The target is a tetratricopeptide repeat protein from Oscillatoriales.

Target sequence: RRGEARTLNNIGNVYDSLGEKQQALDYYNQALPLFRAVGDRRGEARTLNNIGNVYDSLGEKQQALDYYNQALPLFRAVGDRR

Starting minibinder: MTEKERFIIQMHEFLNSEDSRILSMLTDDEVFKLIKLVVSEDLTEEEFRIILEVVLGPLFNKEDLDKIIKALWRIYKYMKKLYDAEQSQ

Structure prediction before any mutation:
């Protein structure tokens, strides 16, 4: 559900802030399918962007770009509705 | 002066001796990042508590964790009042 997905994403954010990159990814990957299941495009886009940021911090630039490119159309779809 | 350096100065001016002792279990950098998360994600106190119980629970006993969470929440409320006062100018 959306509340559970948001909490899992935010747990990932805490782990990322503390330098625990693999644990951050583990929680982001748990949040992602829940956002998709409830159709929360904004939550999905934010989680994909967060995963990209972790890969960027690890020096994995191409993977980071792959995740950013997945997030971009979701952000545009949400922004276009405004 | 960086945003982090200003935060750390303001935090240390605010903290009482008990909260300072409790928060010495974390670095100033960790405290800054946790408070910034609360602001950026607009977390409720309950959401913050749940998140920190998951992340910090393996590292601290229950009594210490409760004190840490309460101290961090007091810092957040203080910093929010400072921010709101600046916006009213």

Every structure and every effect on binding described here comes from computation, not from an experiment.

## Variant 1: Lys33 and Glu41

Binder Lys33, which rests against target Ser17, changes to Leu. Glu41, which has a salt bridge to target Arg46 and a backbone hydrogen bond to Arg6, changes to Asp. The pair is predicted to be strongly deleterious. No reliable complex emerges to explain why, and the starting sequence remains the working design.

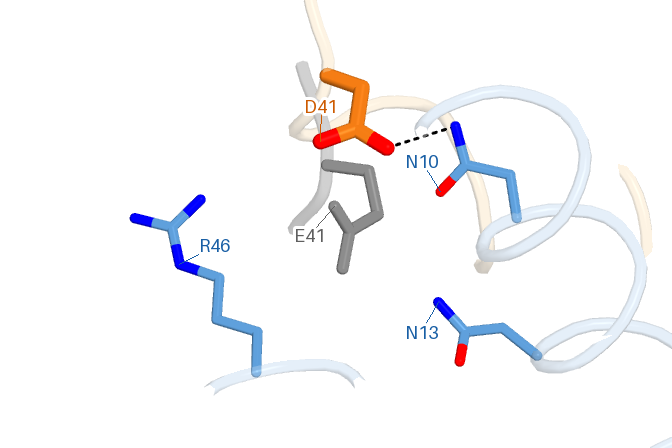
Glu41 to Asp, with the old side chain gray, the new one orange, and target Asn10, Asn13 and Arg46 blue. Each close-up shows one of several predicted models, with close polar atoms joined by dashes; a bond that most other predictions lack is treated as absent in the text.

## Variant 2: Leu34 and Val38

Leu34 to Ile and Val38 to Leu both fall in the binder's third helix. Leu34 touches target Val14, while Val38 has no consistent partner. This variant is predicted to be strongly beneficial and becomes the working design.

Ile34 now meets target Leu18, and the longer Leu38 reaches Val14. Binder Val54 gains a backbone hydrogen bond to target Tyr15, while binder Ile51 leaves Val14. Together, the mutations probably cover this hydrophobic patch better.

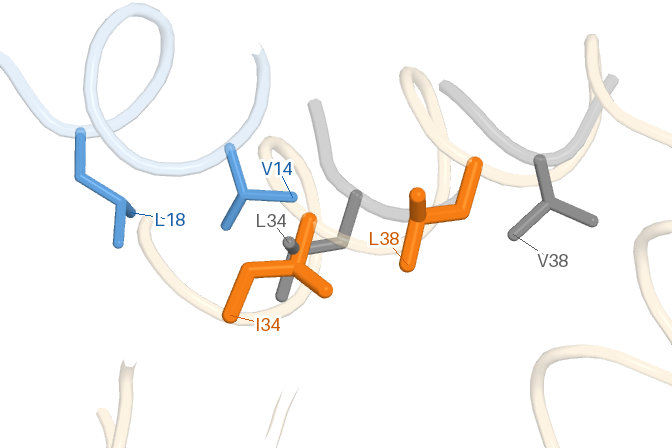
Leu34 to Ile and Val38 to Leu, beside target Val14 and Leu18.

## Variant 3: Lys33 and Glu47

Lys33 to His alters a contact with target Ser17, and Glu47 to Thr replaces the salt-bridge partner of target Arg6. The predicted effect is strongly deleterious. His33 only grazes Ser17, and Thr47 hardly reaches target Thr7. Loosening both sites at once may outweigh binder Glu41's added packing against target Asn10.

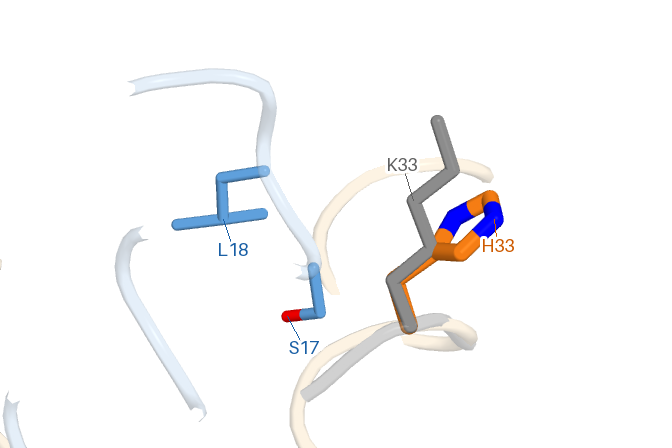
Lys33 to His, near target Ser17 and Leu18.

## Variant 4: Leu37 and Glu41

Leu37 to Ala shortens a side chain lying against target Asn13 and Val14. Glu41 to Arg reverses the charge of a loop residue that currently just brushes target Asn10. Together they are predicted to be highly deleterious, with no dependable binding arrangement. Repulsion from target Arg6 and Arg46 is one possible cause.

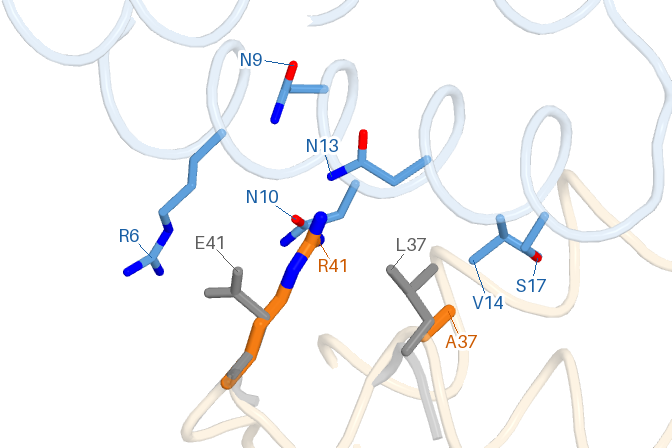
Leu37 to Ala and Glu41 to Arg, overlaid on the earlier design's pose near target Arg6, Asn10, Asn13 and Val14.

## Variant 5: Glu30 and Ile51

Glu30 to Trp changes a neighbor of target Leu18, while Ile51 to Met changes a fourth-helix residue nestled against target Asn10 and Ile11. The prediction is strongly deleterious, and the binder's placement becomes uncertain. Flexible methionine may fit less snugly than branched isoleucine, though the bulky tryptophan could also contribute.

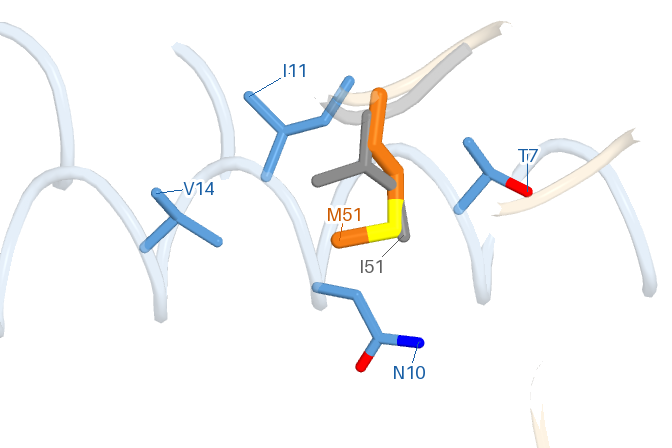
Ile51 to Met, facing target Thr7, Asn10, Ile11 and Val14.

## Variant 6: Ile34 and Ile51

Ile51 to Met, at target Asn10 and Ile11, now accompanies Ile34 to Trp, at target Leu18. This combination is also predicted to be strongly deleterious. Without a trustworthy complex, crowding by the large indole ring is only a guess.

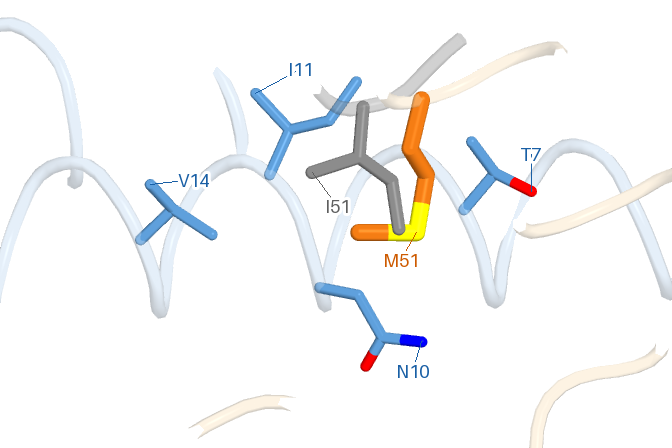
Ile51 to Met, with target Asn10, Ile11 and Val14 nearby.

## Variant 7: Met1, Ser17 and Leu37

Met1 to Pro and Ser17 to Pro affect binder residues with no stable target contact. Leu37 to Ala trims the side chain facing target Asn13 and Val14. Predicted to be beneficial, all three enter the working design.

Ala37 keeps both contacts, and binder Lys33 gains a backbone hydrogen bond to target Ser17. A smaller residue may let the helix settle closer, although the prolines could share the credit. The result also points toward Arg41 as the problem in variant 4.

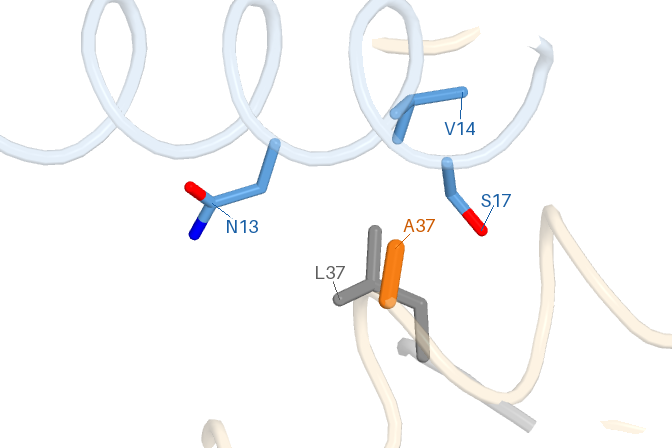
Leu37 to Ala, opposite target Asn13, Val14 and Ser17.

## Variant 8: Asp42 and Ile51

Asp42 to Glu lengthens a loop residue that has a backbone hydrogen bond to target Arg6. Ile51 to Trp enlarges the side chain against target Asn10 and Ile11. A severely deleterious effect is predicted, with no convincing docked structure. Tryptophan may be too large to sit against this stretch of target helix.

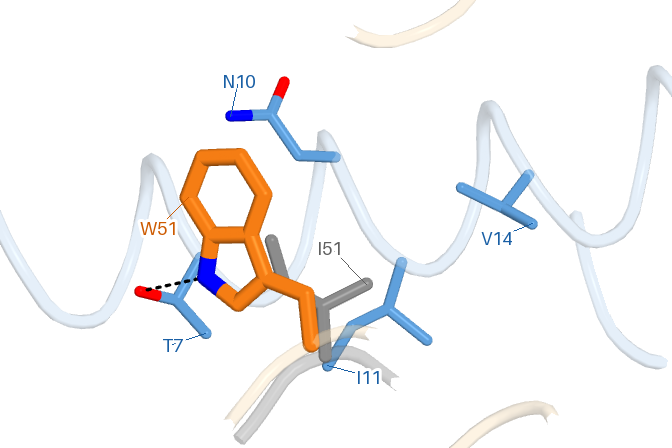
Ile51 to Trp, beside target Thr7, Asn10, Ile11 and Val14.

## Variant 9: Glu41, Leu43 and Val55

The mutations are Glu41 to Arg, Leu43 to Phe and Val55 to Lys. Glu41 pairs with target Arg46, Leu43 skims target Arg6 and Asn10, and Val55 sits on target Val14 and Tyr15. The trio is predicted to be strongly deleterious. Its contacts are uncertain, but positive charge likely suits neither an arginine partner nor a hydrophobic patch.

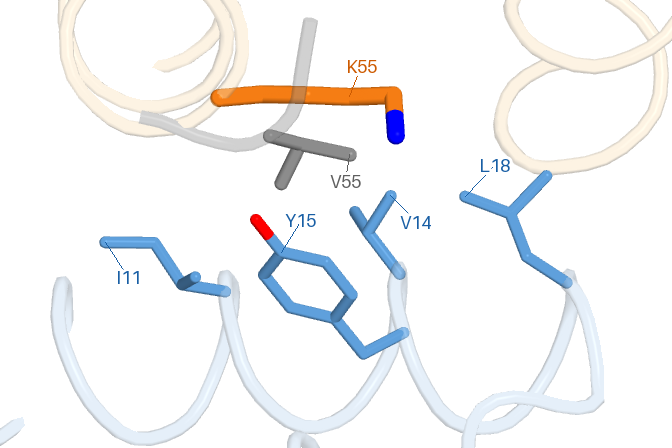
Val55 to Lys, near target Ile11, Val14, Tyr15 and Leu18.

## Variant 10: Glu30 and Ile51

Glu30 to Phe, next to target Leu18, joins Ile51 to Met, next to target Asn10 and Ile11. The computed result is deleterious. Both new residues keep those partners and binder Glu41 picks up target Asn10, but binder Ile34 loses Leu18. The phenyl ring may compete with Ile34 for that leucine, or methionine may simply fit less well.

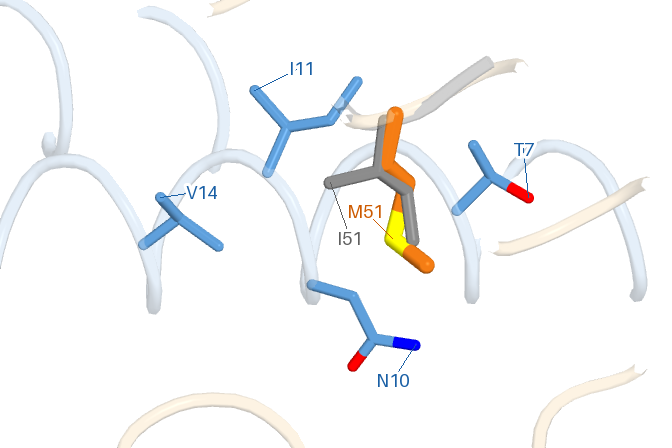
Ile51 to Met, alongside target Thr7, Asn10 and Ile11.

## Variant 11: Lys33 and Glu41

Lys33 to Tyr replaces a residue touching target Ser17 and Leu18, and Glu41 to Asp shortens the acid paired with target Arg46. These mutations are predicted to be deleterious. The salt bridge and Ser17 contacts survive, but binder positions 30 and 33 both lose Leu18. Reduced cover over that leucine is a plausible cost.

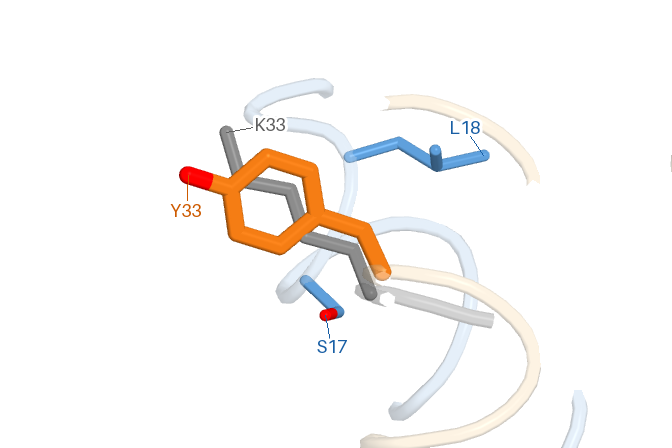
Lys33 to Tyr, beside target Ser17 and Leu18.

## Variant 12: Glu30, Leu38 and Leu43

Glu30 to Asp and Leu38 to Gly alter contacts with target Leu18 and Val14, respectively. Leu43 to Ile alters a faint contact with target Arg6 and Asn10. The set is predicted to be highly deleterious.

Asp30 and Ile43 keep their partners, but Gly38 has none. Binder Ala37 loses target Asn13, although binder Glu47 gains a hydrogen bond to target Asn10. Glycine is the likeliest culprit, since it removes hydrophobic packing and tends to destabilize helices.

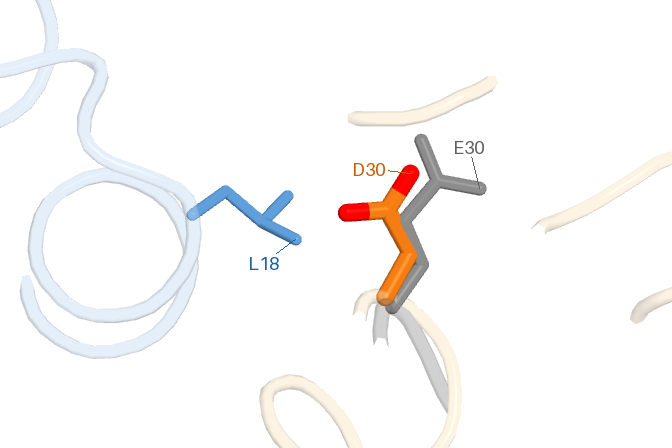
Glu30 to Asp, next to target Leu18.

## Variant 13: Leu38, Asp42 and Ile51

This variant combines Leu38 to Phe at target Val14, Asp42 to Ala at the backbone hydrogen bond to target Arg6, and Ile51 to Asn at target Asn10 and Ile11. It is predicted to be strongly deleterious and yields no well-defined complex. Polar asparagine is probably a poor partner for Ile11, though its effect cannot be separated from the others.

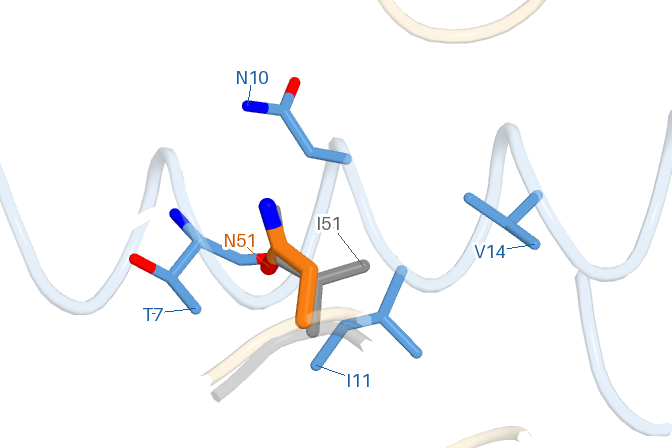
Ile51 to Asn, opposite target Thr7, Asn10, Ile11 and Val14.

## Variant 14: Ile22, Leu59 and Tyr78

Ile22 to Thr, Leu59 to Asn and Tyr78 to Phe lie in the binder's second, fourth and fifth helices, none in steady contact with the target. Their predicted effect is neutral. The replacements also stay off the interface, which likely explains the result. The working design is unchanged.

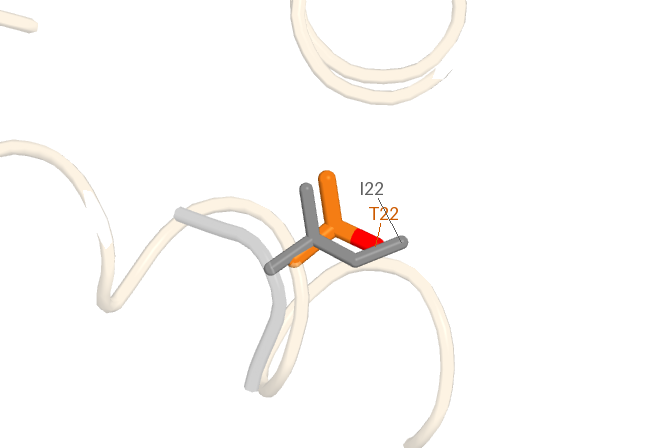
Ile22 to Thr, with no target residue close enough to show.

## Variant 15: Pro1 and Glu30

Pro1 to Met restores the binder's first residue, which has no regular partner, and Glu30 to Lys reverses a charge beside target Leu18. The pair is predicted to be neutral and is not carried forward. Lys30 still touches Leu18, suggesting that this contact relies on the side chain's carbon atoms more than its charge.

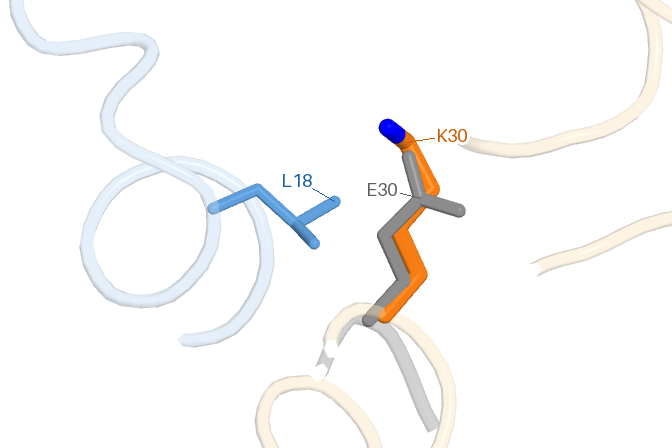
Glu30 to Lys, beside target Leu18.

## Variant 16: Ile34, Ile51 and Val55

Ile34 to Tyr, Ile51 to Tyr and Val55 to Met enlarge the residues touching, in turn, target Leu18, Asn10 with Ile11, and Val14 with Tyr15. The modelled effect is severely deleterious, and the binder cannot be placed reliably. The added bulk may hold the helices apart.

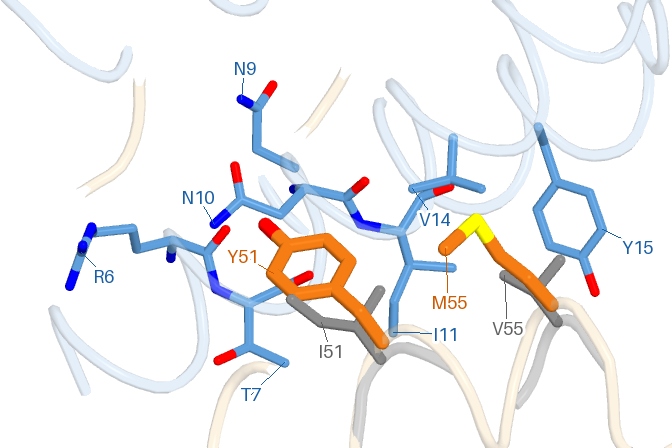
Ile51 to Tyr and Val55 to Met, overlaid on the earlier design's pose near target Asn10, Ile11, Val14 and Tyr15.

## Variant 17: Ile34, Leu38 and Glu41

Ile34 to Val, Leu38 to Lys and Glu41 to Gln change the partners of target Leu18, Val14 and Arg46, respectively. They are predicted to be strongly deleterious, leaving no credible bound structure. Placing a charge against Val14 while removing the one that complements Arg46 could account for this.

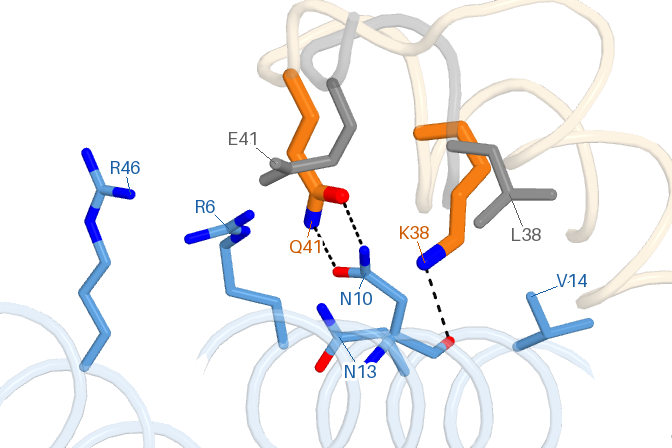
Leu38 to Lys and Glu41 to Gln, near target Arg6, Asn10, Val14 and Arg46.

## Variant 18: Lys33 and Glu47

Lys33 to Leu changes a residue against target Ser17 and Leu18, and Glu47 to Asn replaces the acid paired with target Arg6. The prediction is neutral, so the working design stands.

Leu33 keeps lysine's packing and backbone hydrogen bond. Asn47 makes no lasting contact, and binder Glu30 loses Leu18. The Arg6 salt bridge appears dispensable here, unless leucine offsets its loss.

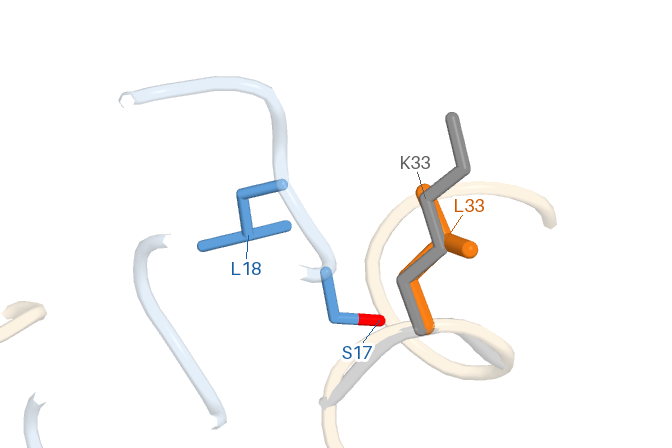
Lys33 to Leu, facing target Ser17 and Leu18.

## What this target wants

The best design is variant 7: PTEKERFIIQMHEFLNPEDSRILSMLTDDEVFKIIKALVSEDLTEEEFRIILEVVLGPLFNKEDLDKIIKALWRIYKYMKKLYDAEQSQ

It carries Met1 to Pro, Ser17 to Pro, Leu34 to Ile, Leu37 to Ala and Val38 to Leu. Together these are predicted to be strongly beneficial relative to the start, and the interface is modelled with confidence.

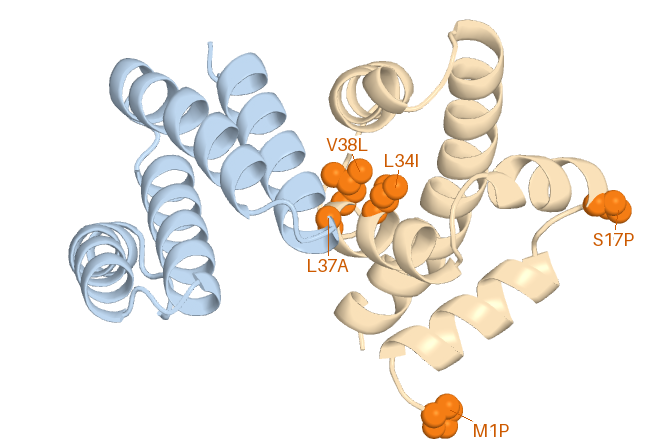
The final complex, with the target pale blue, the binder pale orange and side chains that differ from the start as orange spheres.

The predictions favor aliphatic side chains over target Ile11, Val14, Tyr15 and Leu18. Binder Ile34, Leu38, Ile51, Val54 and Val55 supply them, with Val54 also reaching target Tyr27, and a small Ala37 suffices against Asn13 and Val14. Around that core, they favor binder Glu41 opposite target Arg46, plus backbone hydrogen bonds from binder positions 33 and 42 to target Ser17 and Arg6. The charges at binder positions 30, 33 and 47 seem more negotiable.

The predictions disfavor aromatic residues at binder positions 30, 33, 34, 38 and 51, glycine or polar residues in the hydrophobic patch, and arginine at 41. Every variant replacing Ile51 or Glu41 fares worse. Because the mutations always come in groups, these preferences are inferred from the overall pattern.